Fitting a nanobody to a helical face of a Sulfitobacter histidine kinase

How does a binder cover a greasy patch that is hemmed in by negative charge? Hydrophobic side chains gain from being buried, but carboxylates give up their water only at a price, which a hydrogen bond or a positive charge can help repay. That was the problem posed by a helical surface on our target, a histidine kinase from Sulfitobacter. Every structure and binding effect described here was predicted by computation, and none was measured.

The target sequence, possibly a single domain of the kinase: MIDWLKINSLRDEIGKDDFPEVVEIFIEEVAEMISGLPPKGSRDTLGADLHALKGSALNLGFADFANLCQIGETRAANGDAAGIELEPILKCYEESKNAFLSGLENGKLT

The starting binder, a nanobody of 113 residues: QVQLQESGGGLVQPGGSLRLSCAASGTDSKLLYMGWYRQAPGKERELVASIIGDHVIFYAESVEGRFTISRDNVKNTLYLQMNSLKPEDTAMYYCRDRIRGSWGQGTQVTVSS

The two are predicted to dock like this:
Amino acid sequence: MIDWLKINSLRDEIGKDDFPEVVEIFIEEVAEMISGLPPKGSRDTLGADLHALKGSALNLGFADFANLCQIGETRAANGDAAGIELEPILKCYEESKNAFLSGLENGKLT
Amino acid sequence: QVQLQESGGGLVQPGGSLRLSCAASGTDSKLLYMGWYRQAPGKERELVASIIGDHVIFYAESVEGRFTISRDNVKNTLYLQMNSLKPEDTAMYYCRDRIRGSWGQGTQVTVSS
């Protein structure tokens, strides 16, 4: 789900005054990458797109989302980009984002 | 109000190494969310590596395992260590402050025998 130890470490490194702006920009950039996925985008670049999303997911501790991105990236590397099921990946992202934002409000960070 | 100055580009043979530097200056140069981009002739500018703080790092698949991004907050400088260079790494390399949207002027990297 969410690796809150990683997120706390990031906040401690950046500083609590700057952390919200960095997180907001990061979430906006991830949302833009997601909006560029099929059907709007092409399955020809889907492997690279999932690689980028996996990196972003790991950076925020979205462990379940990162795992689904990795599975999709591996399928694309094996020539099966057409078989990648995007809806579970997108649902996992939305659930992870909502848990992350809720956790920020509910004191998961100290 | 952040100014970015890249350096360290040059001509190198395949398999060689280069280290790019990006010096940041200005009233609000904290290097909190930085990136290295590159643009090859006739291609769009692409993200190569990014860093949040010191440890939250992303690499494009084409450079992962070969390139290392880092920063030095004391010197206010962003680095890109490029190893095992290939001809396809030939491009103009830019650093960017991703919070402020500021770009450097670029430094040319040419990988050719």

Residues are numbered sequentially along each chain, with no antibody convention. In the starting model, the binder's Y33, I52 and I99, one from each of its three CDR loops, lay against the target's L10, I14, V22, I25 and F26. The binder's K30, R98 and R100 paired with the target's D18, E29 and E21, respectively. A script chose the substitutions, and each variant was built on and compared with the incumbent, the best design up to that point.

We began in CDR2 with H55S, replacing a histidine that hydrogen-bonded to the target's E13. As modeled, the substitution appeared to leave binding unaffected. Serine bonded to E13 too and added a backbone hydrogen bond, so a small polar group could apparently stand in for the ring. Elsewhere, the binder's R100 lost its salt bridge. The starting design stayed.

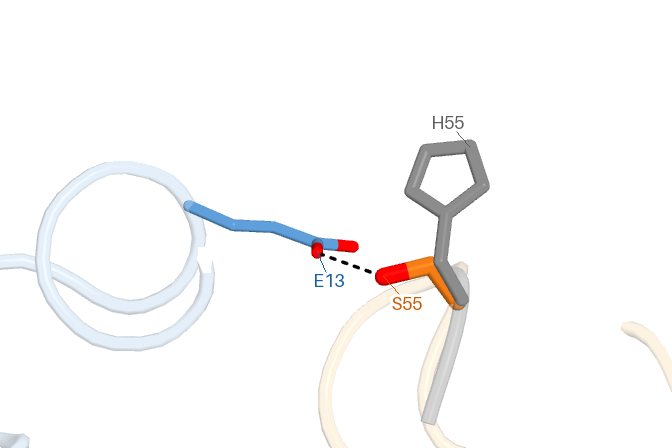
H55S beside the target's E13, with the old side chain in gray, the new one in orange and the target in blue. Here and below, any dashes link polar atoms that lie close in one sampled model; only those that persist from model to model count as bonds in the text.

H55N exchanged the same histidine, the partner of target E13, for asparagine. Honestly, in the prediction this mutant looked like a wash, and it was not kept. Asparagine only grazed E13, which suggested that this hydrogen bond was dispensable in the starting design.

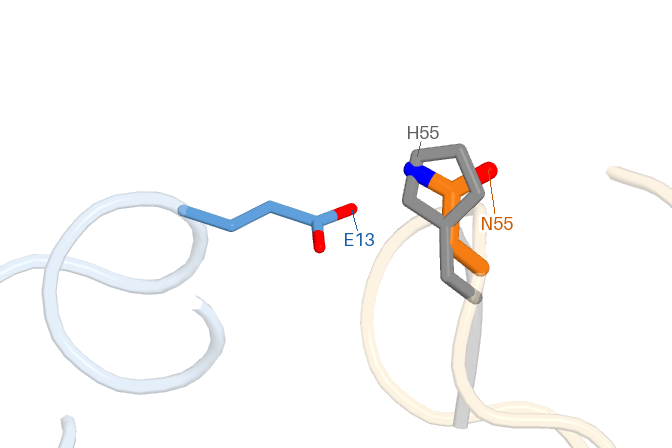
H55N with the target's E13.

Next door, V56I enlarged a valine that rested on the target's L10 and N59. The modeled variant looked like neither a better nor a worse binder than the incumbent, which remained. Isoleucine touched the same pair. The binder's H55 gained contact with target E13, while its I52 left target L10 and its R100 lost the salt bridge, so gains and losses may have canceled.

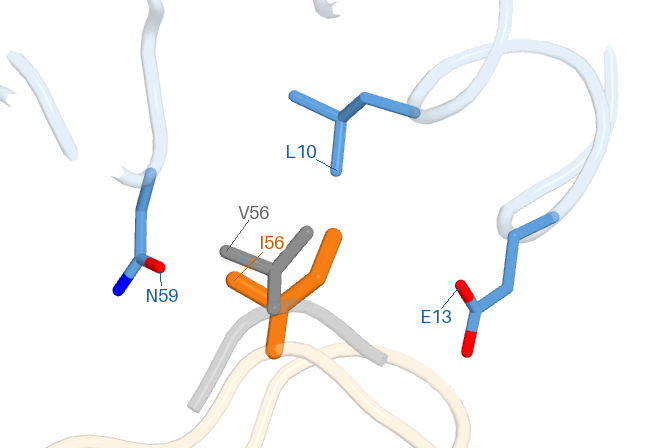
V56I among the target's L10, E13 and N59.

In CDR3, I99F put an aromatic ring where isoleucine had lain across the target's E21, V22 and I25. With I99F, the prediction ran, the binder might well bind just as before. Phenylalanine covered the same residues, and the binder's R100 again lost its pairing. The ring seemed to fit without adding much, and it was set aside.

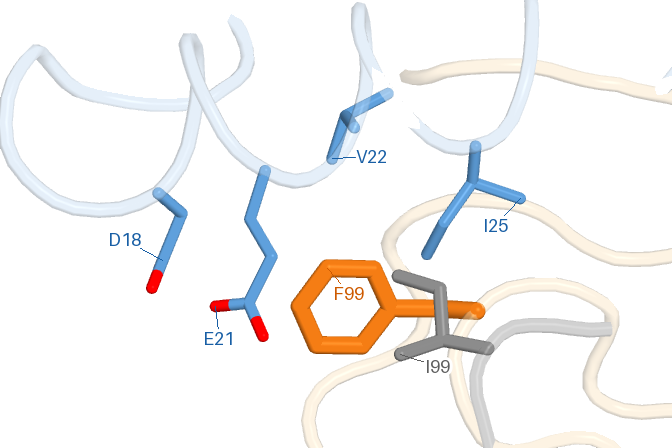
I99F against the target's D18, E21, V22 and I25.

D54G removed a CDR2 aspartate that made a backbone hydrogen bond to the target's E13 while holding a like charge near it. By the model's reckoning, this variant was as good a binder as the incumbent. Glycine kept the bond and ended the repulsion; the binder's F58 gained target H51, and its I52 lost target I14. Perhaps a looser loop offset the electrostatic relief. Aspartate stayed.

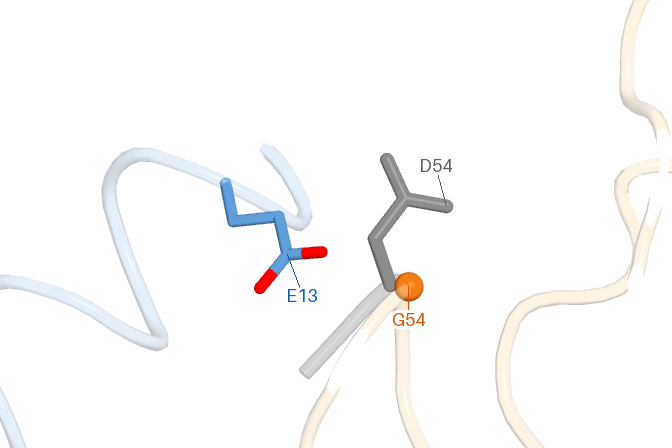
D54G next to the target's E13.

R100Y replaced the CDR3 arginine that formed a salt bridge with the target's E21. Carrying R100Y, the binder was predicted to bind like the incumbent, which kept its place. Tyrosine found no lasting contact, so the bridge had probably been worth little, as is common for ion pairs that compete with water.

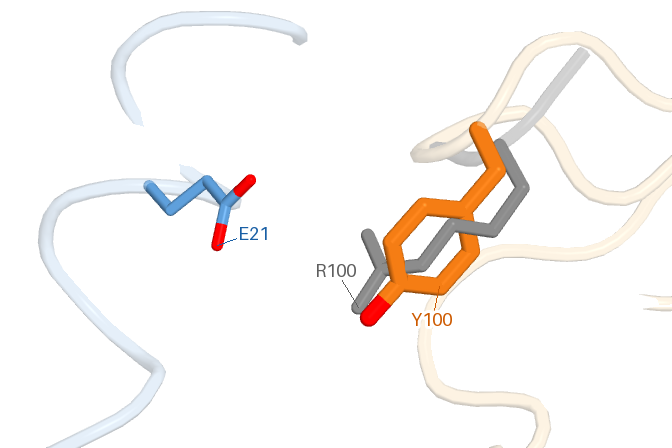
R100Y with the target's E21.

Over in CDR1, L32T shortened a leucine that leaned on the target's I14 and D18. In the model, this appeared to leave binding unchanged, and it was not adopted. Threonine kept both neighbors and hydrogen-bonded to D18. That gain may have been spent elsewhere, since the binder's Y33 stopped packing against target E29 and its R100 let go of target E21.

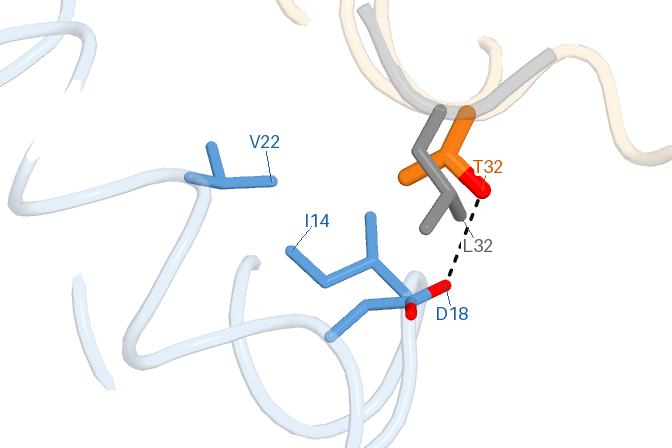
L32T near the target's I14, D18 and V22.

R98K and I99M came together in CDR3, where the arginine had paired with the target's E29 and the isoleucine had covered its E21, V22 and I25. The double mutant honestly looked like an improvement in predicted binding, and it became the incumbent. Lysine and methionine kept their predecessors' partners. Farther off, the binder's H55 engaged target E13 more fully and its F58 reached target G55, while its I52 lost target L10 and its R100 lost the salt bridge. Flexible side chains may have let the interface settle differently, but neither substitution could be credited alone.

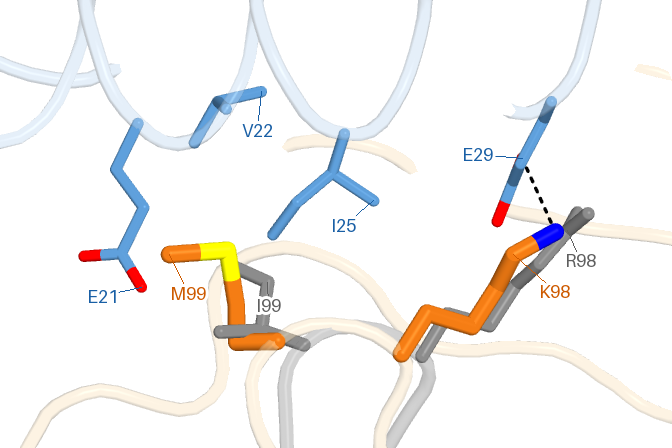
R98K and I99M facing the target's E21, V22, I25 and E29.

On that background, V56A trimmed the valine that touched the target's L10 and N59. The computed variant looked like a better binder than the incumbent and replaced it. Alanine touched only N59, but the binder's I52 regained target L10 at the expense of target V22, and its F58 met target H51. Since isoleucine had brought no benefit here, bulk seemed unnecessary, and a small residue plausibly let its neighbors seat better.

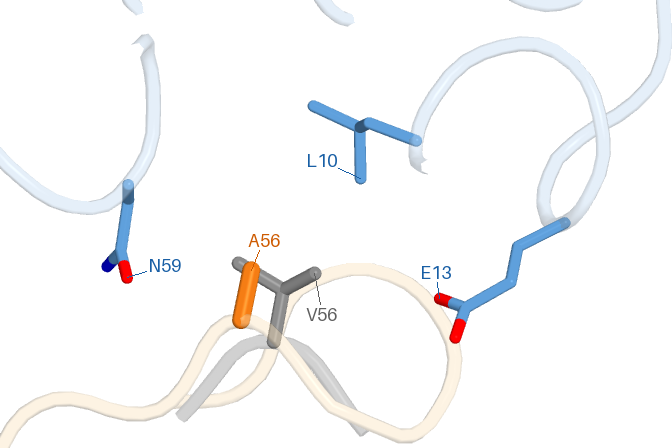
V56A among the target's L10, E13 and N59.

M99W placed tryptophan where methionine lay on the target's E21, V22 and I25. With M99W, by prediction, the binder might well bind far less avidly, so methionine stayed. The model could not place this variant reliably, leaving no new contacts to read. A site that had accepted isoleucine, phenylalanine and methionine probably lacked room for the larger indole.

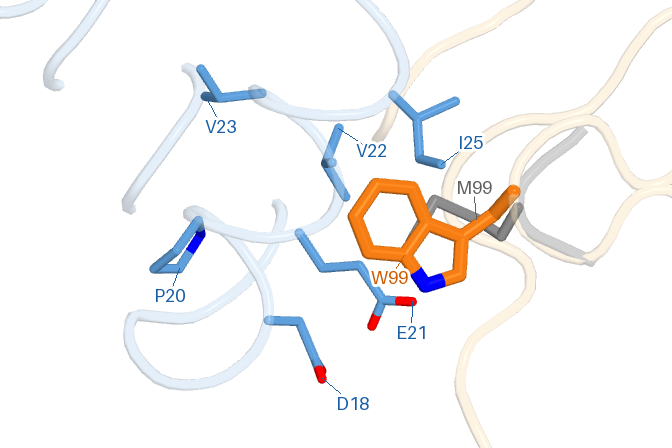
M99W laid onto the incumbent's pose, with target residues including E21, V22 and I25.

G53E gave an acidic side chain to a CDR2 glycine that just brushed the target's E13. The model reckoned this variant a much weaker binder than the incumbent, and it was dropped. The new glutamate pressed against E13, and crowding like charges was the likely penalty. The loop's contacts also shifted: the binder's I57 met the target's F26 and N59, while binder I52 and F58 lost target L10 and H51.

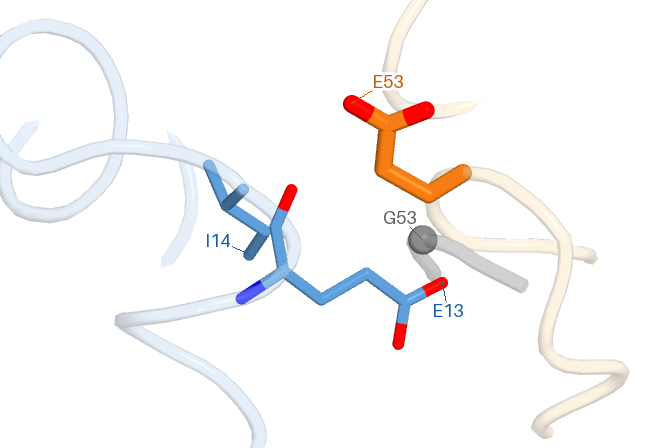
G53E beside the target's E13 and I14.

H55G removed the histidine side chain, which by now both packed against and hydrogen-bonded to the target's E13. Carrying H55G, the binder was expected to bind far worse than the incumbent, so histidine stayed. Glycine held only a backbone bond to E13, the binder's D54 brought its charge near that glutamate, and binder I52 and F58 again lost target L10 and H51. Serine and asparagine had been tolerated earlier, so either glycine made the loop too slack or the histidine mattered more in this background.

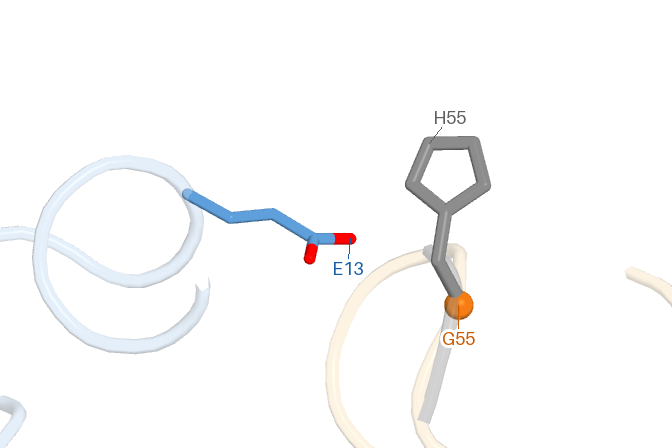
H55G with the target's E13.

Another variant combined F58W, at a phenylalanine lying on the target's H51 and A52, with K98R, at the lysine paired with target E29. Modeled together, they appeared to leave binding about where it was, and neither was kept. Tryptophan extended the packing to target G55, arginine held E29, and the binder's R100 recovered its bridge to target E21. The added contacts did not explain the flat result.

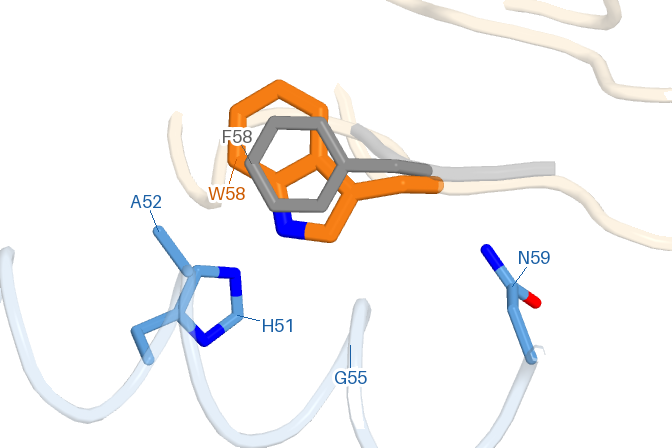
F58W against the target's H51, A52, G55 and N59.

H55Y with Y59S altered both the histidine on target E13 and a tyrosine that made a backbone hydrogen bond to target H51. Frankly, this mutant looked like a step backward in the prediction, and the incumbent stood. Serine preserved the backbone bond, but the new tyrosine bonded to the target's K6 instead of E13. The binder's I57 gained target F26 and N59, and its L32 lost target V22. Leaving E13 may have hurt, although losing the ring at binder position 59 could also have contributed.

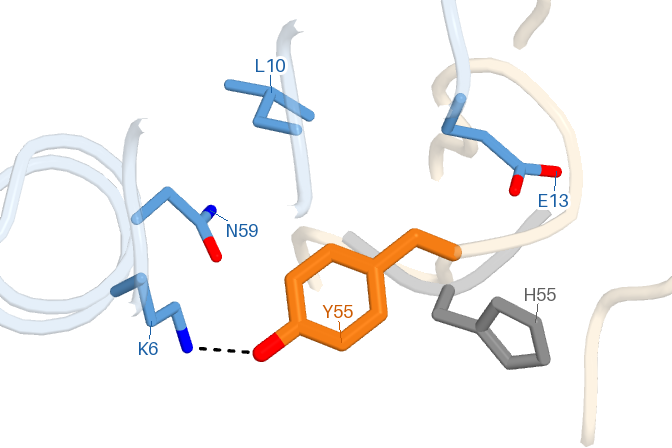
H55Y amid the target's K6, L10, E13 and N59.

I52Y with H55K changed the isoleucine nestled among the target's L10, I14 and F26, along with the histidine on target E13. In the model, this variant looked like a far worse binder than the incumbent and was discarded. No dependable arrangement of the complex emerged. Forcing a large, hydroxyl-tipped ring into the hydrophobic patch was a plausible cause, but its effect could not be separated from the lysine's.

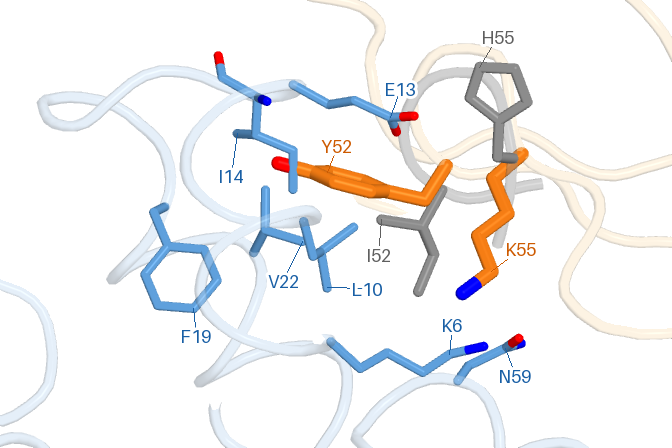
I52Y and H55K laid onto the incumbent's pose, with target residues including L10, E13, I14 and V22.

G53T returned to the glycine that had skimmed the target's E13. With G53T, the calculation suggested, the binder might well bind more avidly, and this variant became the incumbent. Threonine hydrogen-bonded to target E13 and packed against both E13 and I14. The binder's H55 gained a backbone bond to target K6, though its D54 lost the backbone bond to E13 and its I52 lost target L10. Where glutamate had presented a like charge, threonine offered a hydroxyl to the acid and a methyl to the greasy surface, which probably made the difference.

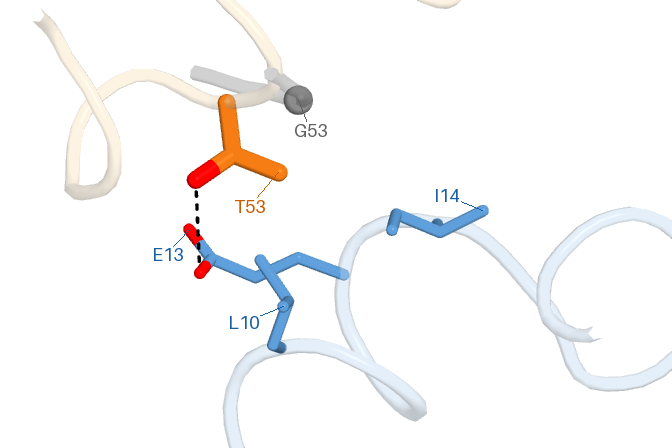
G53T with the target's L10, E13 and I14.

G101K added a positive side chain at a CDR3 glycine that had no persistent contact with the target. By the model's reckoning, the variant bound about as well as the incumbent, and it was not retained. Lysine formed a salt bridge with the target's E28, but at the rim of the interface that may barely have repaid the cost of ordering a long side chain.

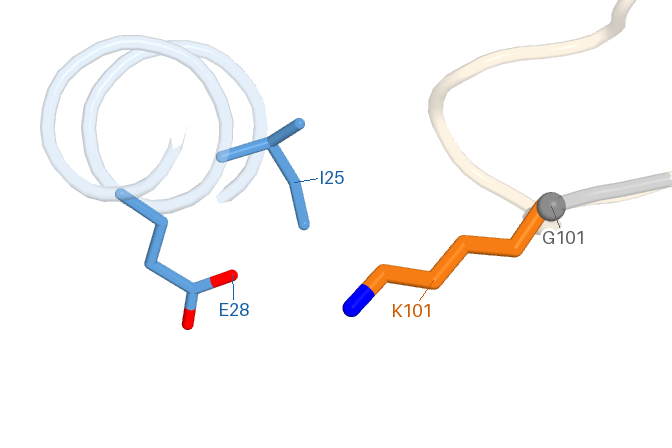
G101K near the target's I25 and E28.

The best design overall thus carried G53T, V56A, R98K and I99M. It was predicted to bind far better than the starting nanobody, with moderate confidence in the modeled interface.

Its sequence: QVQLQESGGGLVQPGGSLRLSCAASGTDSKLLYMGWYRQAPGKERELVASIITDHAIFYAESVEGRFTISRDNVKNTLYLQMNSLKPEDTAMYYCRDKMRGSWGQGTQVTVSS

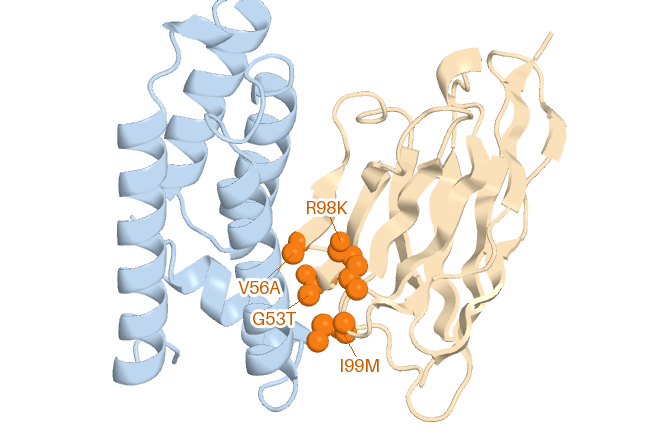
The final complex, with the target in pale blue, the binder in pale orange and the side chains that differ from the start as orange spheres.

So what did this target want? The predictions favored a hydrophobic center, with binder Y33 on target I25 and F26, binder I52 on target I14 and F26, and binder M99 across target E21, V22 and I25. On the flanks, binder L32 met target D18 and V22, binder F58 covered target H51 and A52, and backbone hydrogen bonds tied the nanobody to target H51 and N59. Around the target's E13, the predictions favored hydrogen-bonding side chains, threonine at binder position 53 and histidine at 55, with a small alanine at 56. Positive residues at binder positions 30 and 98 answered target D18 and E29, whereas salt bridges from binder positions 100 and 101 brought no evident gain.

The predictions argued against an acid at binder position 53, glycine at 55 and tryptophan at 99, and less certainly, since they were tried only as pairs, against I52Y with H55K and H55Y with Y59S. They favored covering the greasy patch without overfilling it, and giving the glutamate at its edge a neutral hydrogen-bond donor.